Side-chain replacements in a minibinder for an N-acetyltransferase

An arginine flanked by acidic neighbours on a helix was the most distinctive residue of this site on the target, an N-acetyltransferase from Actinomycetota. All structures and outcomes were computational, with binding effects predicted from computed models of the interface rather than measured.

Target sequence: MTGPAQDAGGWLPEDFEAPARLDLSTGDHLRQIRAADIDIDYPTVMANQPRLWAIFGDVWGWPPADMTREEDLSDLERHAEEMQRNESFNYAVFDAAETTLKGCVYVDPTDRPGAAADVSWWVTEEELGGPLEEALRREVPRWLREQWPLEAPRFIGVDLSWHDWQQLPGETAL

Starting binder, 80 residues: FTRSQQRDLVKVRRQMLALIEDNPGASAEYLKKVLDEKLEEVKEYFKLKPEGQTQLKKIGEKLFEKFRKRQNELIEEHSQ

Backbone model:
Amino acid sequence: MTGPAQDAGGWLPEDFEAPARLDLSTGDHLRQIRAADIDIDYPTVMANQPRLWAIFGDVWGWPPADMTREEDLSDLERHAEEMQRNESFNYAVFDAAETTLKGCVYVDPTDRPGAAADVSWWVTEEELGGPLEEALRREVPRWLREQWPLEAPRFIGVDLSWHDWQQLPGETAL
Amino acid sequence: FTRSQQRDLVKVRRQMLALIEDNPGASAEYLKKVLDEKLEEVKEYFKLKPEGQTQLKKIGEKLFEKFRKRQNELIEEHSQ
């Protein structure tokens, strides 16, 4: 099959079905975020806004201090559309009851050479330095290696800083 | 631009480069029109604020320059 030669934008096979869920050793789990998660997502993001802005403000303009619930809902709706099309993935990190959002894991295509995808995550303030971060560092790369057709994903914030990522030559990107 | 906005702009770039690869003799006028239409779709979808619209116009100008350079390279290659 010669599909890759004709797939100008495809980082994943068209028939790939991304995992719906990853159970972590902490008892938390990843699942694809939904627009219906807005009432847990928005308060969680905004409670962590200054620290998240320090991480993502320069690269993504997110989350601005004045982000409204309606703007966050629009983002969640767009993320759901992107996931349905294998364009980009946003996995919420939940406790078992899904009453606490503890972070998000992002799996993105990349124009920057040296990787098949750009992978990153954040956790809430409460989870910093704790077992969830240890589990993500170990179990997300294993999950990607075992269940995704991505040969060499790049882990931003782990393998390299966001600043160094921005310096990579993205000549096919904007 | 947000993560999703950046991704849509990368798609526009890729679609335009594919168009140029398939049609290296396309007029500058035609390429500009197609690029402008694609960027208008991005603007409308995301309801870009005035600052974002200004940035989009600047990105469009930079992209068009790169597309013209790429087109000239392809014409040179075919003339060999």
């Amino acid at each position: 099959m010669t599909g890759p030669a004709q797939d100008a934008g495809g980082w994943l096979p068209e028939d790939f079905e991304a995992p719906a869920r990853l159970d972590l050793s902490t008892g938390d789990h990843l699942r694809q975020i939904r627009a219906a998660d807005i009432d847990i997502d928005y308060p969680t993001v905004m409670a962590n806004q200054p620290r998240l802005w320090a991480i993502f403000g320069d690269v993504w303009g997110w989350p601005p201090a004045d982000m409204t619930r309606e703007e966050d809902l629009s983002d969640l709706e767009r993320h759901a559309e992107e996931m349905q099309r294998n364009e980009s993935f946003n996995y919420a990190v939940f406790d078992a009851a899904e009453t606490t959002l503890k972070g998000c894991v992002y799996v993105d295509p990349t124009d920057r050479p040296g990787a098949a995808a750009d992978v990153s995550w954040w956790v809430t303030e409460e989870e910093l330095g704790g077992p969830l971060e240890e589990a993500l560092r170990r179990e997300v790369p294993r999950w990607l290696r075992e269940q995704w057709p991505l040969e060499a994903p790049r882990f931003i914030g782990v393998d390299l800083s966001w600043h160094d990522w921005q310096q990579l030559p993205g000549e096919t990107a904007l | 631009f947000t993560r999703s906005q950046q991704r849509d702009l990368v798609k526009v770039r890729r679609q335009m480069l594919a168009l140029i690869e398939d049609n290296p003799g396309a007029s500058a006028e035609y390429l500009k029109k197609v690029l402008d239409e694609k960027l208008e779709e991005v603007k409308e979808y995301f309801k870009l604020k005035p600052e974002g619209q200004t940035q989009l116009k600047k990105i469009g100008e930079k992209l068009f320059e790169k597309f013209r350079k790429r087109q000239n390279e392809l014409i040179e290659e075919h003339s060999q």

The binder's first helix made most of the starting interface. Its Arg3 lay against target Trp60 and Tyr106 and formed a salt bridge with Asp108, while its Ser4 and Asp8 met that distinctive target arginine, Arg78. The third helix touched Leu174 at the target's C-terminal tail. Each variant was made from the incumbent, the best design so far, and compared with it.

1. Replacing valine 10 with isoleucine and histidine 78 with glutamine in the binder was expected to enhance affinity. On the first helix, Val10 had only grazed target Asp111, whereas the larger Ile10 rested against the loop of Pro109, Thr110 and Asp111. The binder shifted and gained contacts with the target's tail. Binder position 78 had no lasting contact before or after, so a better fit at position 10 seemed the likelier cause, although neither replacement was tested alone. Both were carried forward.

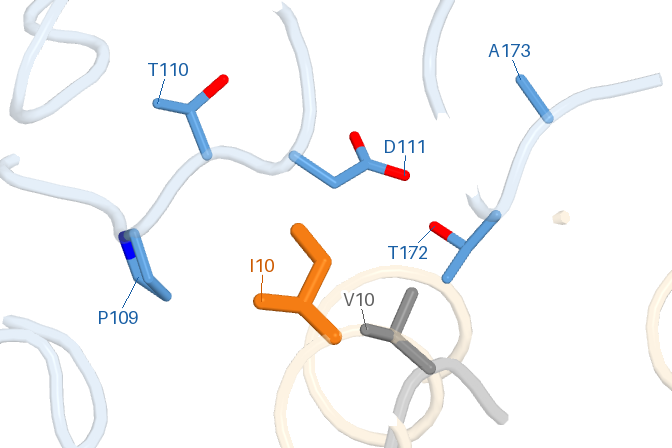
Valine 10 to isoleucine, with the old side chain gray, the new one orange, and target residues including Pro109, Thr110 and Asp111 blue. Dashes in these pictures mark polar contacts in a single prediction; the discussion ignores those that don't recur across predictions.

2. Changing phenylalanine 1 to tyrosine left predicted affinity about the same. At the binder's N-terminus, either ring only brushed target Val59 and Trp60, and the added hydroxyl found no partner. The incumbent stayed.

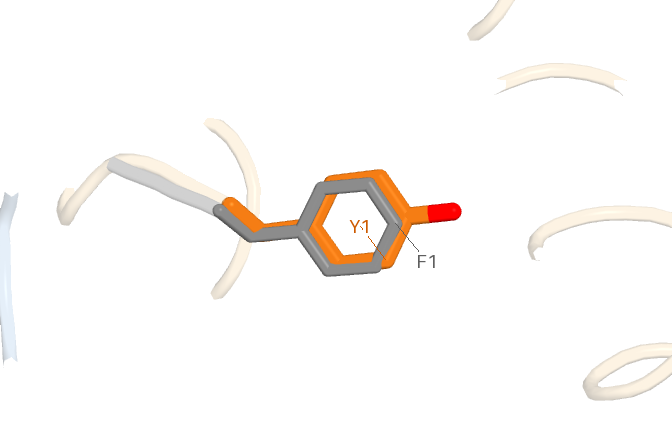
Phenylalanine 1 to tyrosine, with no target residue near enough to be drawn.

3. The replacement of arginine 3 with threonine was predicted to destabilize the complex greatly. Arg3 had lain against target Trp60 and Tyr106, hydrogen-bonded to the Phe89 backbone and paired with Asp108. With threonine, the binder could not be placed reliably. A short, neutral side chain presumably could neither span the aromatic rings nor complement the aspartate's charge, and the variant was dropped.

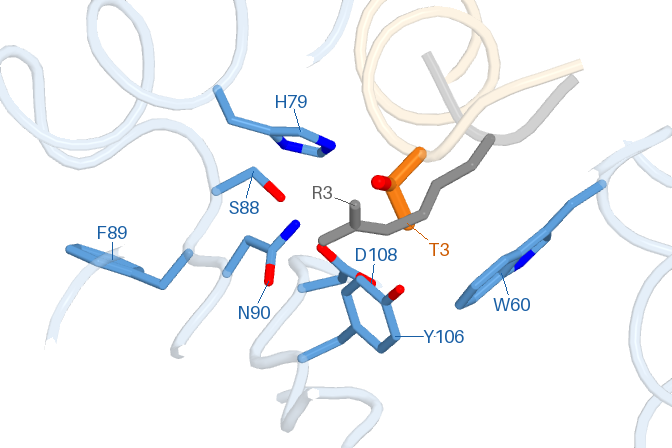
Arginine 3 to threonine, among target residues including Trp60, Phe89, Tyr106 and Asp108.

4. Phenylalanine 1 to histidine, combined with aspartate 8 to proline, was strongly disfavored by the calculation. In a shifted pose, His1 hydrogen-bonded to target Asp41 and Tyr106, but binder Arg3 lost its aromatic neighbours. Pro8 gave up the salt bridge to target Arg78 and, lacking a backbone amide hydrogen, may have distorted the first helix. The two effects could not be separated, and neither replacement was kept.

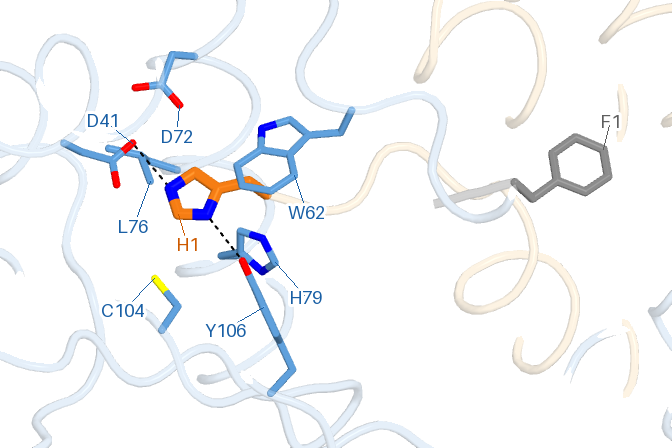
Phenylalanine 1 to histidine, with the old binder laid onto the new pose near target Asp41, Trp62 and Tyr106.

5. With glutamine 6 changed to leucine and isoleucine 59 to phenylalanine, the variant was predicted to bind about as well as the incumbent. Position 6 traded a hydrogen bond to the backbone of target Val59 for contact with Thr172. On the third helix, Phe59 still touched target Thr172 but met Glu171 in place of Leu174. Gains and losses may have cancelled, and the incumbent remained.

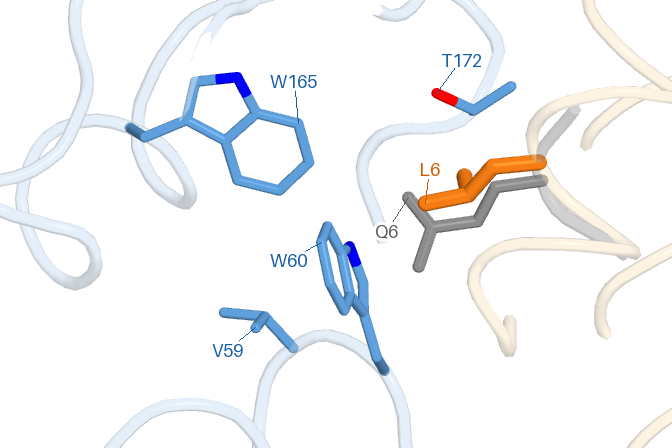
Glutamine 6 to leucine, with target Val59, Trp60, Trp165 and Thr172.

6. Arginine 3 to leucine was expected to reduce affinity sharply. Where arginine had joined the target's aromatic rings to its Asp108, leucine yielded no dependable binding arrangement. Hydrophobic character alone apparently could not substitute for arginine's reach, charge and hydrogen bonds, so Arg3 stayed.

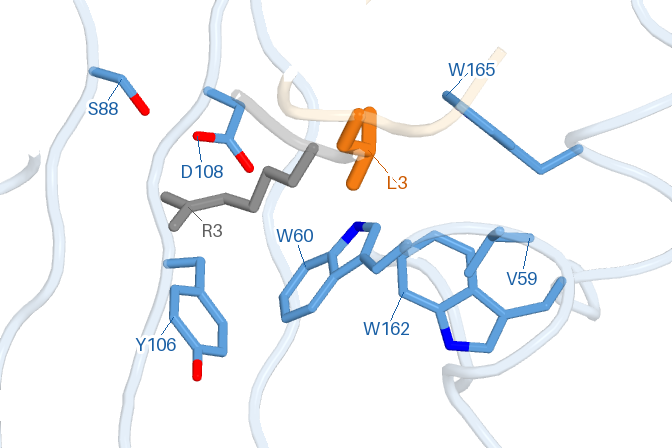
Arginine 3 to leucine, near target Trp60, Ser88, Tyr106 and Asp108.

7. The variant taking isoleucine 59 to methionine was predicted to bind worse. Both side chains touched target Thr172 and Leu174, although binder Lys62 lost a hydrogen bond to the backbone of target Gly170. The contacts at position 59 did not explain the decline; perhaps flexible methionine supported the tail less firmly than branched isoleucine. It was set aside.

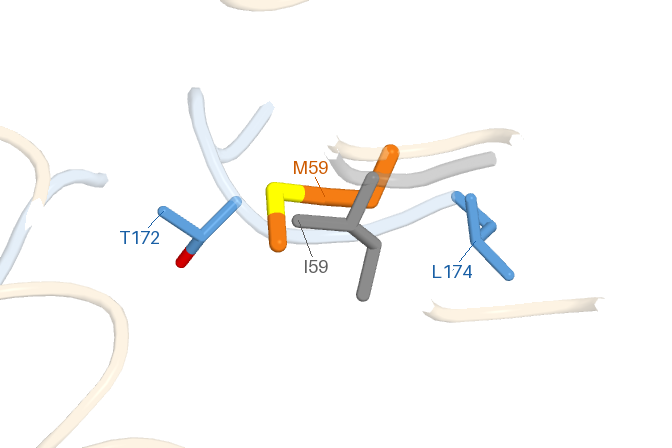
Isoleucine 59 to methionine, beside target Thr172 and Leu174.

8. Phenylalanine 1 to serine was heavily disfavored by the calculation. The modelled binder no longer settled convincingly on the target, a result that Phe1's faint contacts with target Val59 and Trp60 did not explain. Since tyrosine had been tolerated, a large aromatic ring may have helped position the N-terminus. Phe1 was retained.

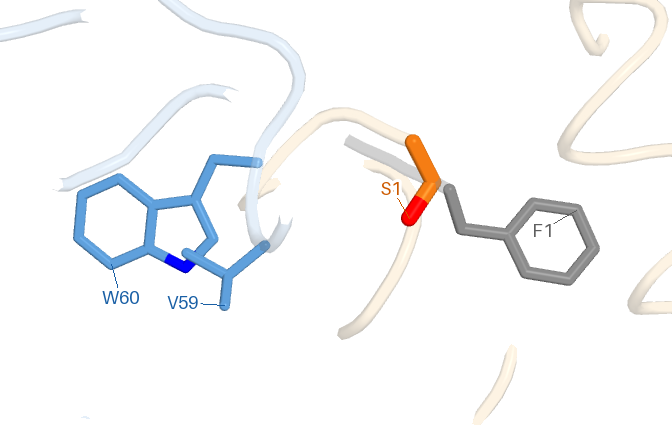
Phenylalanine 1 to serine, with target Val59 and Trp60.

9. Changing threonine 2 to glycine made little difference to computed affinity. Just ahead of the first helix, Thr2 had skimmed target Trp60, and Gly2 likewise made only glancing contacts. The pose nevertheless moved: binder Phe1 reached target Ile33 and Asp41, while binder Arg3 left target Trp60 and Tyr106. The new contacts may have offset those lost, and the incumbent stood.

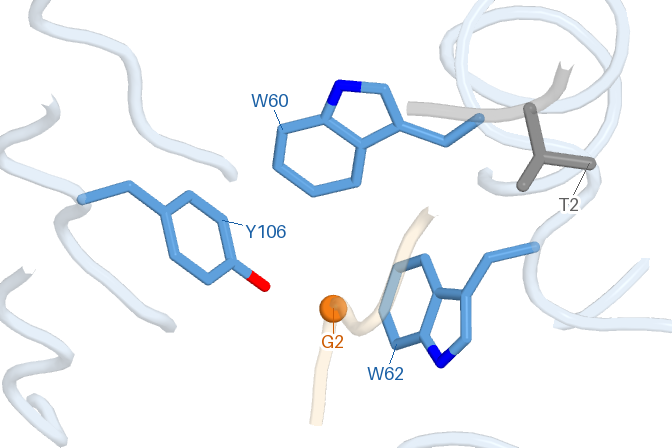
Threonine 2 to glycine, with the old binder laid onto the new pose beside target Trp60, Trp62 and Tyr106.

10. Together, arginine 3 to tyrosine and aspartate 8 to glutamine were predicted to destabilize the complex. Tyr3 preserved contact with target Trp60 and hydrogen-bonded to Ser88 and Asp108, but could not form arginine's salt bridge. Gln8 lost the pairing with target Arg78. Tyrosine seemed to fill arginine's role more fully than threonine or leucine had, yet either missing charge could have been costly. Neither replacement advanced.

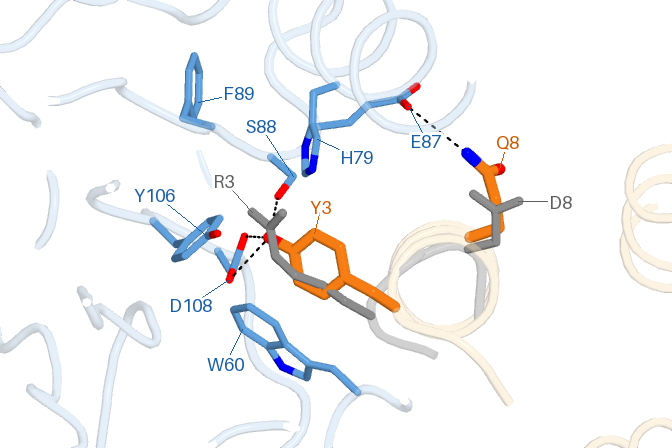
Arginine 3 to tyrosine and aspartate 8 to glutamine, with target residues including Trp60, His79, Ser88 and Asp108.

11. Leucine 9 to glutamine with arginine 14 to tyrosine, both on the first helix, was neither favored nor disfavored by the calculation. Gln9 touched target Thr172 as leucine had. Tyr14 stayed against target Trp11 but lacked arginine's hydrogen bond to the Thr110 backbone. Preserved packing may have been enough at these positions, and the incumbent was unchanged.

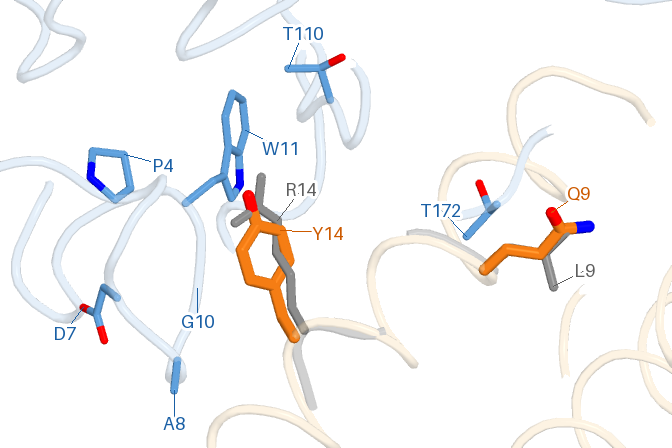
Arginine 14 to tyrosine and leucine 9 to glutamine, near target Gly10, Trp11, Thr110 and Thr172.

12. Arginine 7 to lysine was predicted to stabilize the complex. From the first helix, Arg7 had paired with target Asp108; Lys7 paired with target Glu82 instead and kept the hydrogen bond to Ser88. Meanwhile, binder Arg3 exchanged its hydrogen bond to the target's Phe89 backbone for one to Asn90. The shorter lysine may have distributed the positive charges better, leaving target Asp108 to binder Arg3. This variant became the incumbent.

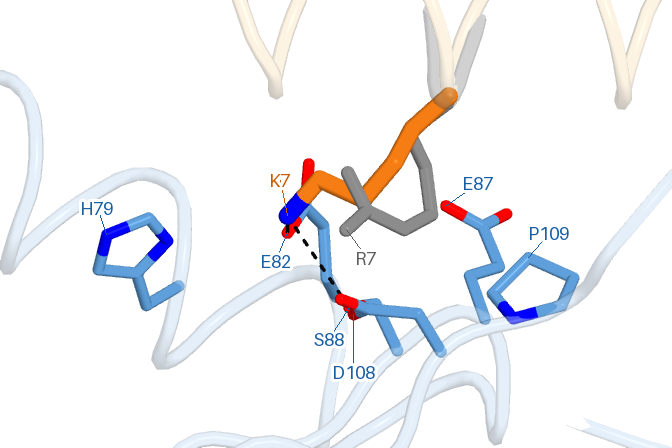
Arginine 7 to lysine, among target residues including Glu82, Ser88 and Asp108.

13. A variant combining glutamine 55 to arginine with lysine 62 to aspartate was predicted to bind worse. Both lay on the third helix, where Arg55 maintained contact with target Leu174. Lys62 had touched target Glu171 and hydrogen-bonded to the backbones of Gly170 and Ala173, all of which Asp62 abandoned. A short acidic side chain plausibly suited this glutamate-bearing tail poorly, though its effect was not isolated. The pair was discarded.

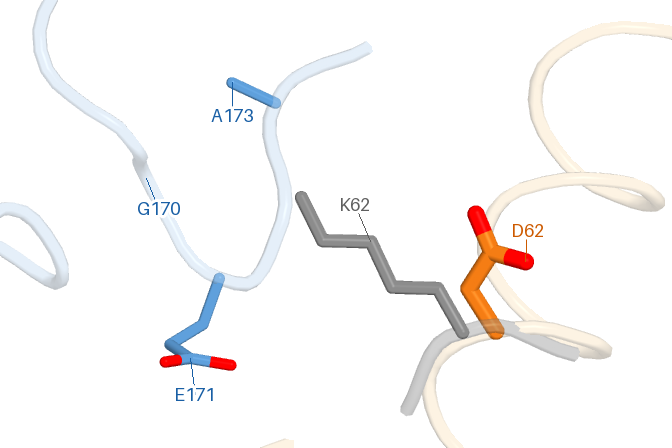
Lysine 62 to aspartate, with target Gly170, Glu171 and Ala173.

14. Serine 4 to aspartate was expected to enhance affinity. Near the start of the first helix, Ser4 had touched and hydrogen-bonded to target Arg78. Asp4 formed a salt bridge with that arginine and added a hydrogen bond to target His79. These gains apparently outweighed repulsion from the target's nearby Asp75 and Glu82, and the replacement was carried forward.

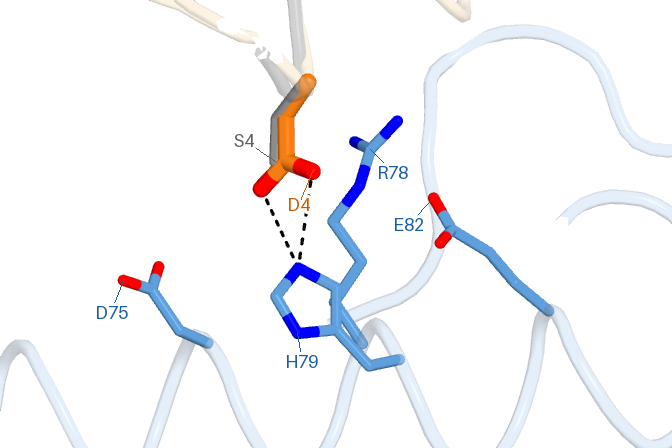
Serine 4 to aspartate, with target Asp75, Arg78, His79 and Glu82.

15. Changing isoleucine 59 to serine was disfavored by the calculation. Ser59 hydrogen-bonded to the backbone of target Thr172, but surrendered isoleucine's packing against Thr172 and Leu174. The new polar bond probably did not repay the loss of nonpolar contact, and Ile59 stayed.

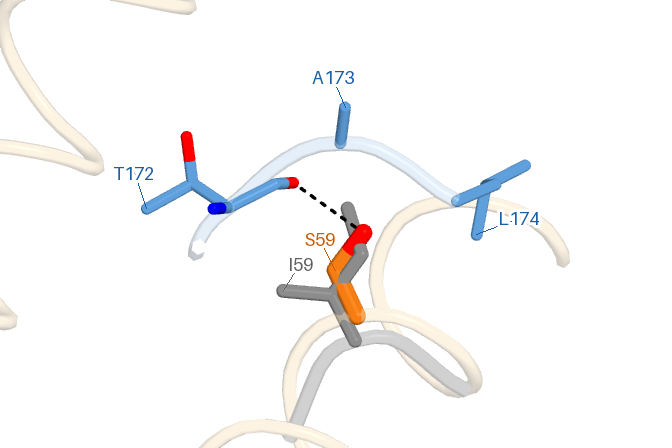
Isoleucine 59 to serine, beside target Thr172, Ala173 and Leu174.

16. Isoleucine 59 to glutamine, paired with lysine 62 to glutamate, was expected to reduce affinity greatly. Gln59 scarcely reached target Thr172 and lost Leu174. Glu62 touched target Leu174, whereas lysine in this incumbent had only grazed Ala173. Binder Leu9 and Gln55 also lost their contacts with the tail, suggesting a loosening that new salt bridges from binder Arg13 could not offset. Either replacement could have contributed, and both were dropped.

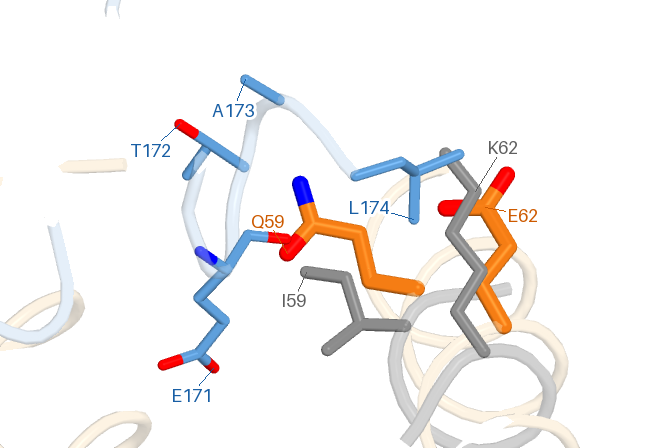
Isoleucine 59 to glutamine and lysine 62 to glutamate, with target Glu171, Thr172, Ala173 and Leu174.

17. With leucine 9 changed to phenylalanine and valine 42 to proline, the variant was predicted to bind far worse. Phe9 kept leucine's contact with target Thr172, and position 42 had no lasting target contact in either form. Elsewhere, binder Asp4 lost its hydrogen bond to target His79. Proline within the second helix may have disturbed the fold, although a cost from the bulkier Phe9 could not be excluded. The incumbent was retained.

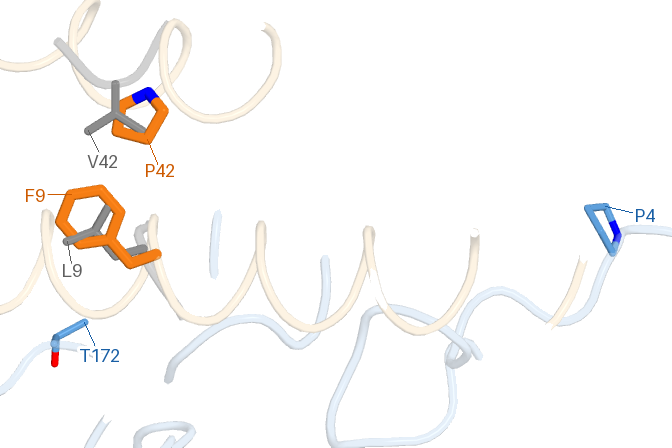
Leucine 9 to phenylalanine and valine 42 to proline, with target Pro4 and Thr172.

The best design overall came from variant 14 and combined serine 4 to aspartate, arginine 7 to lysine, valine 10 to isoleucine and histidine 78 to glutamine. It was predicted to bind far better than the starting binder, with a confidently modelled interface.

Final binder: FTRDQQKDLIKVRRQMLALIEDNPGASAEYLKKVLDEKLEEVKEYFKLKPEGQTQLKKIGEKLFEKFRKRQNELIEEQSQ

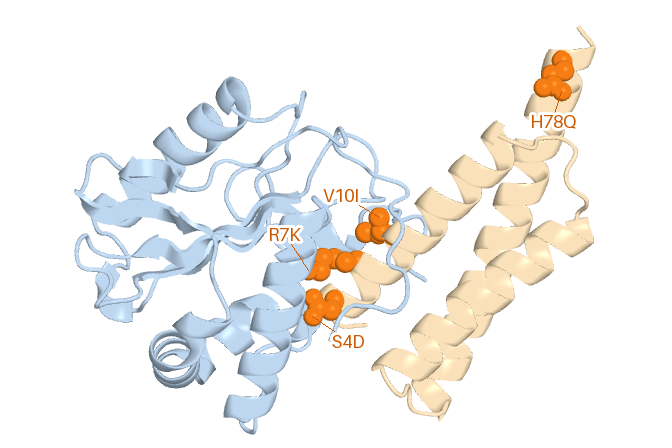
The whole final complex, with the target pale blue, the binder pale orange and side chains that differ from the start as orange spheres.

The predictions favored a first helix whose charges complemented the site. Arginine suited binder position 3, between target Trp60, Tyr106 and Asp108; aspartate suited position 4, facing target Arg78; and lysine suited position 7, facing target Glu82. Binder Asp8 also paired with target Arg78, and binder Ile10 fitted the target's Pro109 to Asp111 loop, although neither contribution was isolated. On the third helix, the calculation preferred hydrophobic isoleucine at position 59, against target Thr172 and Leu174, with phenylalanine tolerated in a combined variant. At position 1 it favored a large aromatic ring.

The predictions argued against threonine or leucine at binder position 3, serine at position 1, and methionine or polar side chains at position 59. Acidic residues at position 62 and prolines inside helices also appeared worth avoiding, though that evidence came only from paired replacements.